Redesigning a small helical binder against cingulin, one substitution at a time

The target is cingulin from Streptococcus, or possibly a single domain of it.

Target sequence: MGKLDSNEDKLSNSKRDLEKLEDDYHHKTMAISNKFFELEDKRTEFETMLQETYEATSYNLRQDENINEESFMTMNHIIDAFQSDFDTEYTKEKRRLTALEEETNQKYSKKRQLLEEKIDHLMSERRDYGNPW

Starting binder, 69 residues: MTLKQAQSKLQTFQDSLELVKRTGKREAKKKLTKQQKKILVFAVNARTAYLKGKIKYYAQAVKEAKAAL

Structure prediction before any mutation:
């Protein structure tokens, strides 16, 4: 009787731990998803600012009496440098979030498996006590 | 605007300003003609002015969101 009551307490606690694991996983995956969304918002804001910079610089060049073909080539190079630096930072962050997501999934899968094995063991042990309901 | 939203926007534009400064410094180290330098300075200043305006706006939004809580 004492062993069956202890087994039922351990089983109840393990099932609650599984529920907490599922809730924690859901919160973590939602937080990561929000970070991906924020990253795409940053990209959209960057593209808007870059277009506005291009337009302002182009307008300024057309007002310059000393303008030549090299002036526009220089403008295009500078705009490309801004774009390239953003793309590098964007790719780096996207890779970081992807790695975090994979790590989160792998940790969850391992923890879930261990809890399921513990629950299976406790269920088998309960059966051996002759009260399987 | 919530405090979390304002803080996120503020960080976005602060990060962007830091990137503009880094790009501008790297390009300024290259051998540039006088005209090429003028173009670089204009582009950096235009982006900097835009970003500083956004930072000022969202810094105020953070202040107001904190005061409301």
């Amino acid at each position: 009787m004492g062993k069956l009551d202890s087994n039922e307490d351990k089983l109840s606690n393990s099932k609650r731990d599984l529920e907490k694991l599922e809730d924690d996983y859901h919160h973590k995956t939602m937080a990561i998803s929000n970070k991906f969304f924020e990253l795409e918002d940053k990209r959209t804001e960057f593209e808007t600012m870059l277009q506005e910079t291009y337009e302002a610089t182009s307008y300024n060049l057309r007002q310059d009496e000393n303008i030549n073909e090299e002036s526009f080539m220089t403008m295009n190079h500078i705009i490309d440098a801004f774009q390239s630096d953003f793309d590098t930072e964007y790719t780096k962050e996207k890779r970081r979030l992807t790695a975090l997501e994979e790590e989160t999934n792998q940790k969850y899968s391992k923890k879930r498996q261990l809890l399921e094995e513990k629950i299976d063991h406790l269920m088998s042990e309960r059966r051996d006590y002759g009260n399987p309901w | 605007m919530t405090l979390k939203q304002a803080q996120s926007k503020l960080q976005t534009f602060q990060d962007s300003l830091e990137l503009v400064k880094r790009t501008g410094k790297r390009e300024a180290k290259k051998k540039l003609t006088k005209q090429q330098k003028k173009i670089l300075v204009f582009a950096v200043n235009a982006r900097t002015a835009y970003l500083k305006g956004k930072i000022k706006y969202y810094a105020q939004a953070v202040k107001e969101a904190k005061a409301a809580l």

None of the binders described here has been made or tested in a laboratory; the structures are computed, and so is every effect on binding.

The first design carries Q35F, on the binder's helix 2. Once Q35F is introduced, the binder becomes a much weaker one, by prediction. In the starting design, Q35 sits lightly against the target's D64, N66 and S71. The model cannot place F35 with any confidence, so its contacts can't be read. A likely reason is polarity: these three target residues are polar or charged, and a large aromatic ring offers them little. Q35 stays.

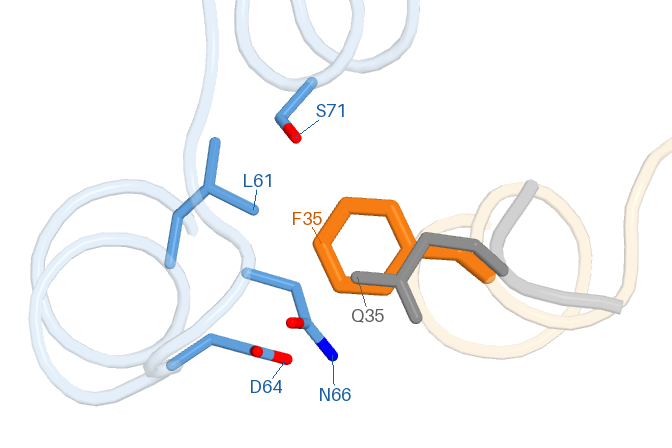
Close-up of Q35F on the binder, with the original side chain in gray, the new one in orange and the target's L61, D64, N66 and S71 in blue. Each close-up shows one of several predicted models, with close polar atoms joined by dashes; only those that persist from model to model count as bonds in the text.

Next comes R26K, on helix 1. Binding to the target is what is examined for the R26K variant, and the predicted result is a loss relative to the best design so far. R26 forms a salt bridge with the target's D85, and K26 forms one too, so the listed contact doesn't explain the drop. Positive charge alone may not be enough here; arginine can make more hydrogen bonds than lysine, which might matter beside an acid. R26 is kept.

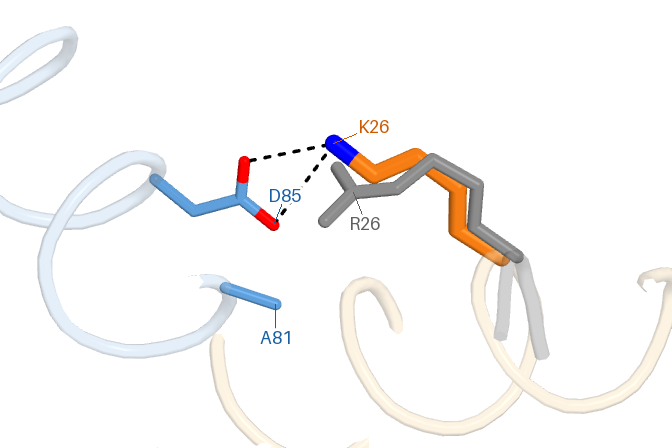
Close-up of R26K on the binder, beside the target's A81 and D85.

The next design has A46F, on helix 2. The A46F variant is predicted to bind the target better. A46 has no steady contact with the target, whereas F46 rests against the target's E52, T53 and A56. The gain probably comes from size, since a large aromatic side chain can cover target surface that alanine is too small to reach. The best design so far now carries F46.

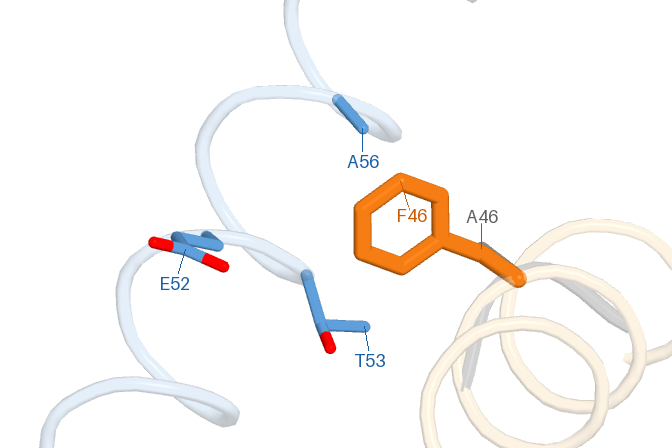
Close-up of A46F on the binder, with the target's E52, T53 and A56.

L40Y changes another helix 2 residue. Once L40Y is introduced, the binder becomes a weaker binder, according to the prediction. L40 lies against the target's I78. Y40 keeps that contact, adds T74 and gains a hydrogen bond to H77. Elsewhere, the binder's E27 loses its contact with A81, and I39 loses I78. The added contacts evidently don't make up for the change, and the contact list doesn't say why. L40 remains.

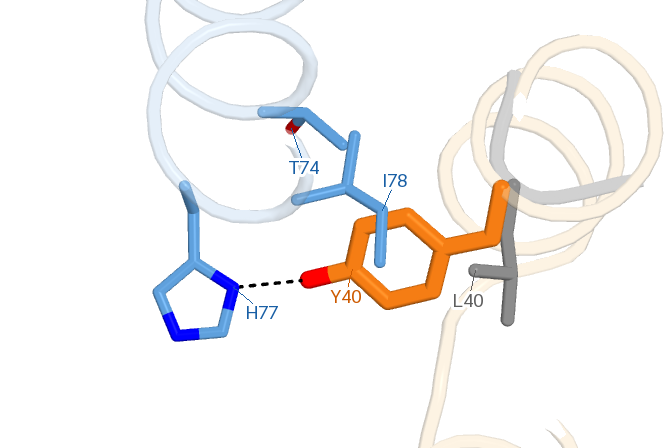
Close-up of L40Y on the binder, with the target's T74, H77 and I78.

Position 35 comes up again, this time as Q35N. Binding to the target is what is examined for the Q35N variant, and the prediction is parity with the best design so far. Q35 now hydrogen-bonds to the target's D64; N35 does so to S71 instead. The binder's Q36 also loses a hydrogen bond to T74. Both side chains carry the same amide group, which probably lets either one find a polar partner here. Q35 is retained.

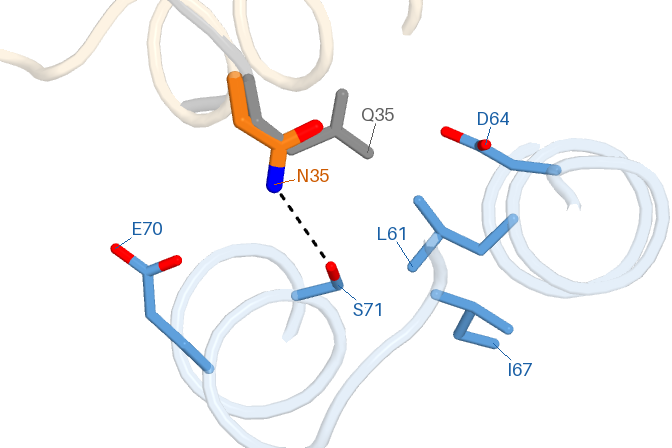
Close-up of Q35N on the binder, surrounded by the target's L61, D64, I67, E70 and S71.

The next substitution is F46E, at the helix 2 position that now holds phenylalanine. The F46E variant is predicted to bind the target worse. F46 touches the target's E52, T53 and A56, while E46 holds on to A56 alone. Charge offers a plausible reason: a glutamate gains nothing from sitting near the target's own acid, E52, and it gives up the aromatic surface. F46 stays in place.

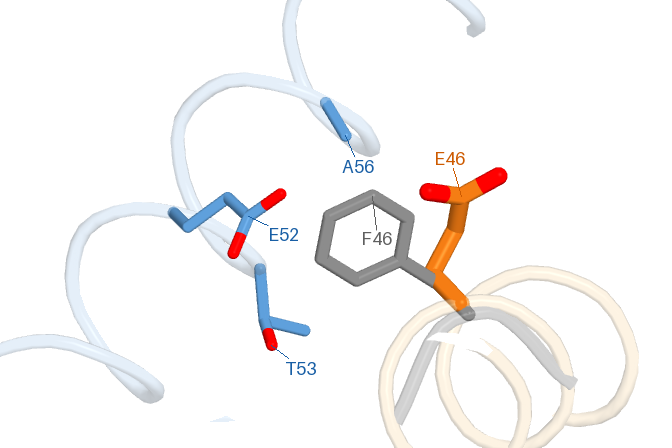
Close-up of F46E on the binder, with the target's E52, T53 and A56.

S16E moves to helix 1. Once S16E is introduced, the binder becomes neither a tighter nor a weaker binder in the model. S16 only grazes the target's K42. E16 lies against the target's F46 instead, and no salt bridge to K42 appears. A charged side chain resting on an aromatic one probably contributes little. S16 is kept.

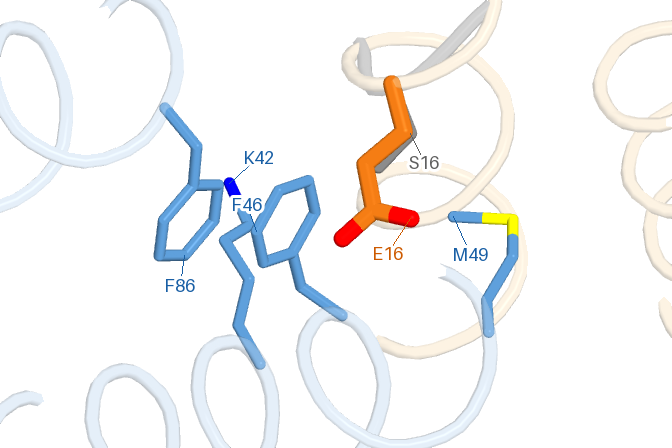
Close-up of S16E on the binder, near the target's K42, F46, M49 and F86.

Position 35 is changed once more, to leucine, as Q35L. Binding to the target is what is examined for the Q35L variant, and the predicted result is a large loss relative to the best design so far. Q35 hydrogen-bonds to the target's D64. L35 has no reliable placement in the model, so what replaces that bond is unknown. Leucine cannot hydrogen-bond through its side chain, which may be why it suits this polar patch so poorly. Q35 stays.

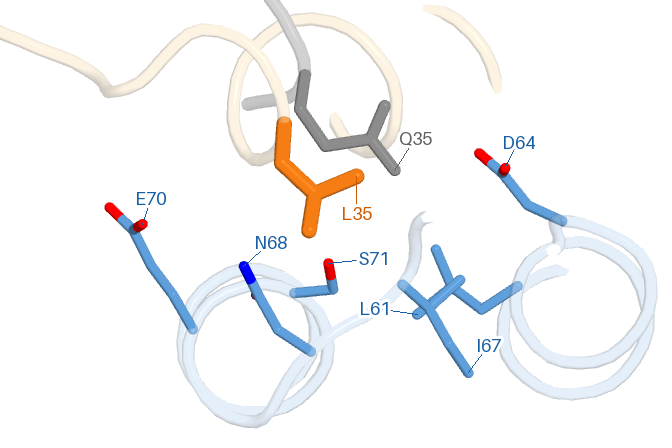
Close-up of Q35L, laid onto the earlier design's pose, with the target's L61, D64, I67, N68, E70 and S71.

D15E lengthens an acidic side chain on helix 1. The D15E variant is predicted to bind the target about as well. D15 forms a salt bridge with the target's K42, and E15 forms the same one. With the negative charge preserved, the extra length seems to matter little. D15 is retained.

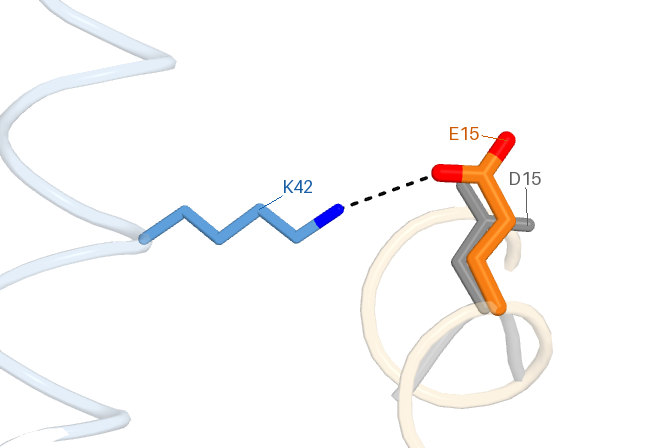
Close-up of D15E on the binder, facing the target's K42.

V20I is a small enlargement on helix 1. Once V20I is introduced, the binder becomes a weaker binder, by prediction. V20 makes only light contact with the target's F82, and I20 presses against it more fully. Away from the substitution, the binder's K38 loses its salt bridge with D64. That loss, or a poor fit for the extra bulk, could be behind the result, but the contacts don't settle which. V20 remains.

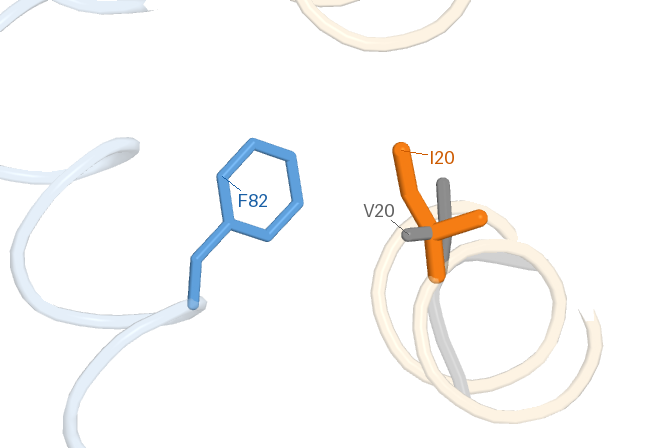
Close-up of V20I on the binder, against the target's F82.

F13T, also on helix 1, replaces an aromatic residue with a small polar one. Binding to the target is what is examined for the F13T variant, and the prediction is parity with the best design so far. F13 leans on the target's E45, while T13 has no steady contact. The binder's K54 picks up a salt bridge with E45, and K38 loses one with D64. A nonpolar ring against an acid is probably worth little, so losing it costs little. F13 is kept.

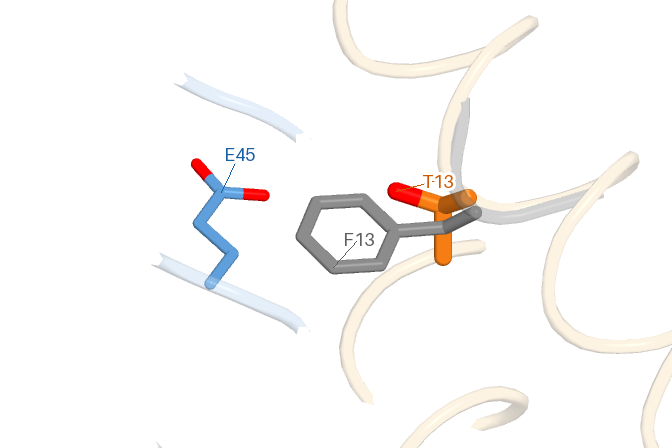
Close-up of F13T on the binder, near the target's E45.

F46Y adds a hydroxyl group to the helix 2 phenylalanine. The F46Y variant is predicted to bind the target about as well. F46 and Y46 touch the same target residues, E52, T53 and A56. The aromatic ring is common to both, and it is likely the part that counts. F46 stays.

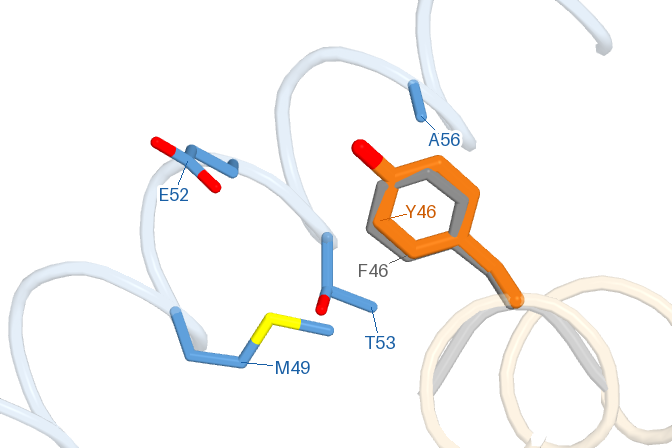
Close-up of F46Y on the binder, with the target's M49, E52, T53 and A56.

K9R swaps one basic residue for another, near the start of helix 1. Once K9R is introduced, the binder becomes neither tighter nor weaker, as far as the model can tell. K9 forms salt bridges with the target's D41 and E45, but R9 has no steady contact. Those bridges therefore seem to add little to the predicted binding, though R9 still brings a positive charge to an acidic area. K9 is retained.

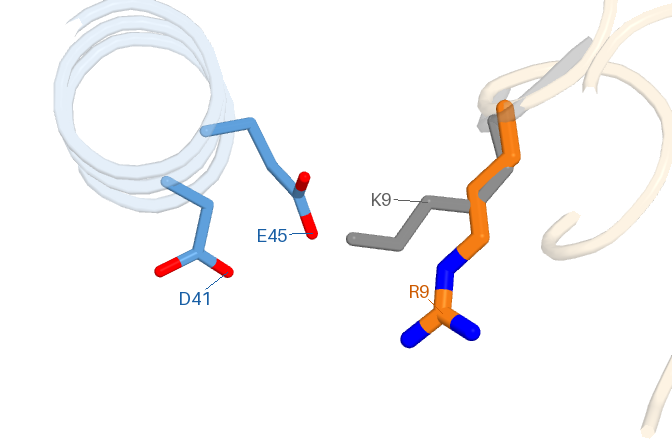
Close-up of K9R on the binder, with the target's D41 and E45.

S16L returns to position 16 on helix 1. Binding to the target is what is examined for the S16L variant, and the predicted result is a gain over the best design so far. S16 only brushes the target's K42. L16 reaches K42, E45, F46, M49 and F86, while the binder's L19 lets go of E89. Three of those target residues are nonpolar, which probably suits leucine better than serine or the earlier glutamate. The best design so far now carries L16 and F46.

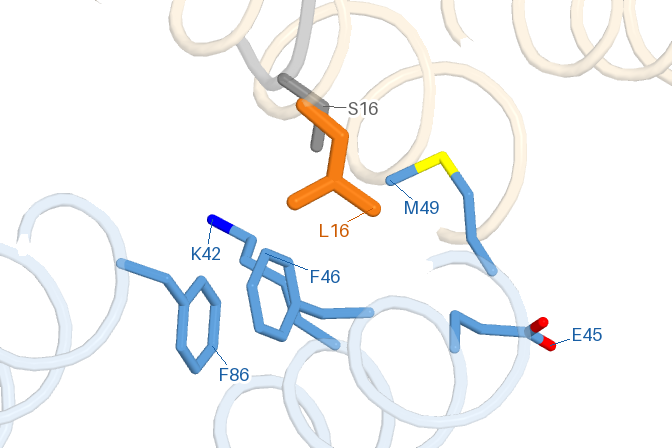
Close-up of S16L on the binder, among the target's K42, E45, F46, M49 and F86.

R26L removes the charge at position 26 of helix 1. The R26L variant is predicted to bind the target worse. R26 has a salt bridge with the target's D85, and L26 has no steady contact. The binder's T23 also loses D85, and L16 loses M49. L19 gains the target's F46, and V20 gains M49 and F82, apparently without making up the difference. A nonpolar side chain cannot pair with an acid, which is the likeliest reason. R26 is kept.

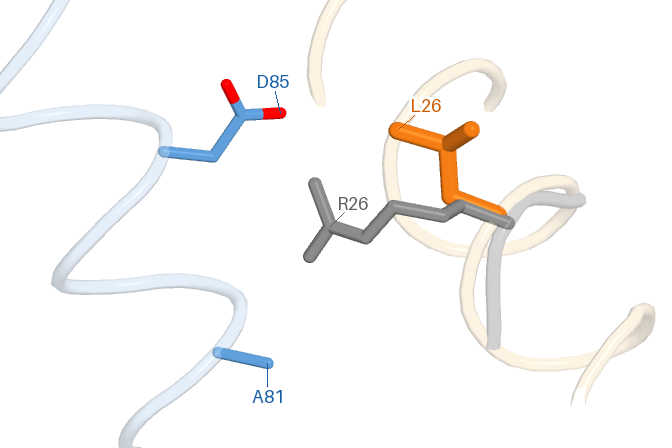
Close-up of R26L on the binder, beside the target's A81 and D85.

F46Y is tried again, now with L16 present. Once F46Y is introduced, the binder becomes neither a tighter nor a weaker binder, by prediction. Y46 again meets the target's E52, T53 and A56, just as F46 does. The binder's Q36 loses a hydrogen bond to E70, and K38 its salt bridge with D64. The ring still appears to matter more than the hydroxyl. F46 remains.

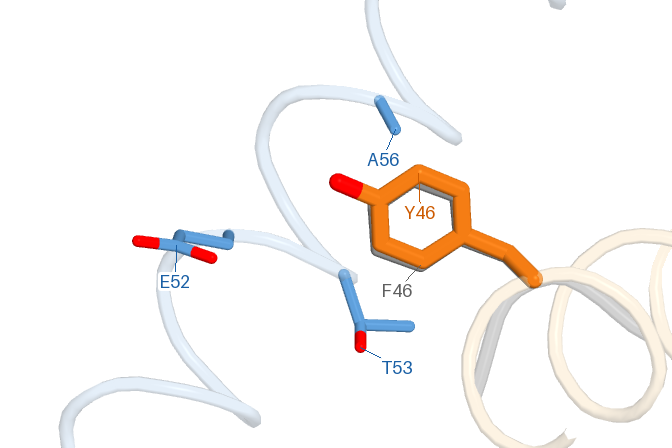
Close-up of F46Y in the design that carries L16, with the target's E52, T53 and A56.

R47M replaces a charged residue on helix 2 with a nonpolar one. Binding to the target is what is examined for the R47M variant, and the prediction is a gain over the best design so far. R47 and M47 touch the same target residues, M49, T53 and F82. What changes is the character of the contact: an uncharged side chain probably sits more comfortably against M49 and F82. A few helix 1 contacts are lost, L16 with M49, L19 with D85 and T23 with A81. The best design so far now carries L16, F46 and M47.

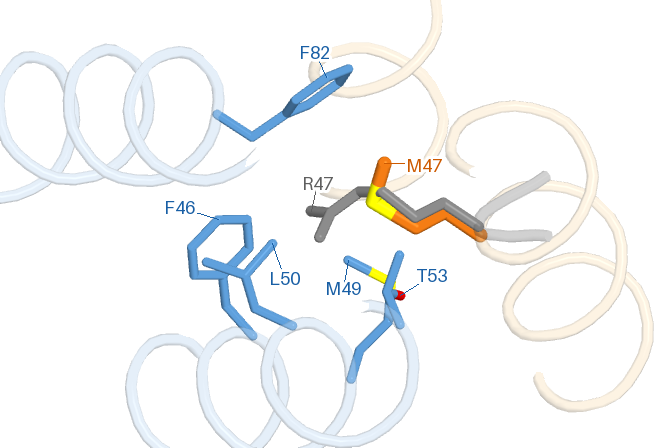
Close-up of R47M on the binder, with the target's F46, M49, L50, T53 and F82.

A43Q puts a longer, polar side chain on helix 2. The A43Q variant is predicted to bind the target about as well. A43 only skims the target's T53, T57 and I78. Q43 settles against all three and hydrogen-bonds to T57, while the binder's I39 loses I78. The gains and the loss may roughly cancel. A43 stays.

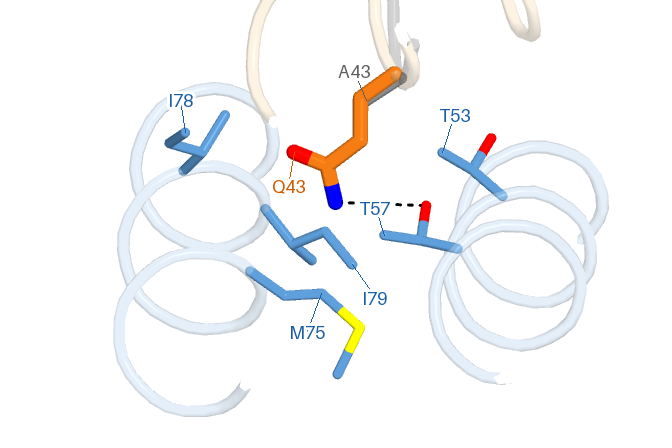
Close-up of A43Q on the binder, with the target's T53, T57, M75, I78 and I79.

The best design overall is therefore the starting binder with S16L + A46F + R47M, and it is predicted to bind far better than the start.

Final binder: MTLKQAQSKLQTFQDLLELVKRTGKREAKKKLTKQQKKILVFAVNFMTAYLKGKIKYYAQAVKEAKAAL

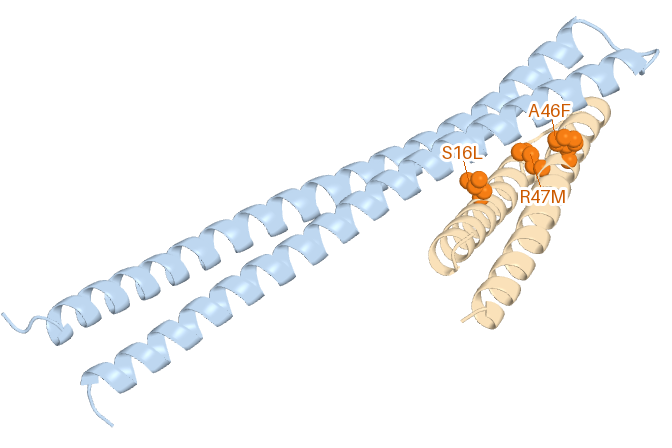
The whole final complex, with the target in pale blue, the binder in pale orange and the side chains that differ from the start as orange spheres.

What does this target want from a binder? The predictions favor nonpolar side chains where the two binder helices meet the target's M49, F82 and F86: leucine at 16 and methionine at 47. Position 46 favors an aromatic ring against E52, T53 and A56; phenylalanine and tyrosine do about equally well, and glutamate does worse. More bulk isn't always welcome, since isoleucine at 20 and tyrosine at 40 both lose ground despite fuller contact.

Polar needs are just as specific. Position 26 favors arginine facing D85, as both lysine and leucine are worse. Position 35 favors an amide, glutamine or asparagine, near D64 and S71, and the nonpolar residues tried there are the most damaging changes of all. At 15, either acid can pair with K42. Positions 9, 13 and 43 tolerate the changes tried, so their contacts seem to carry less weight. I39 and F42 also touch the target widely, but they were never varied, so their importance remains open.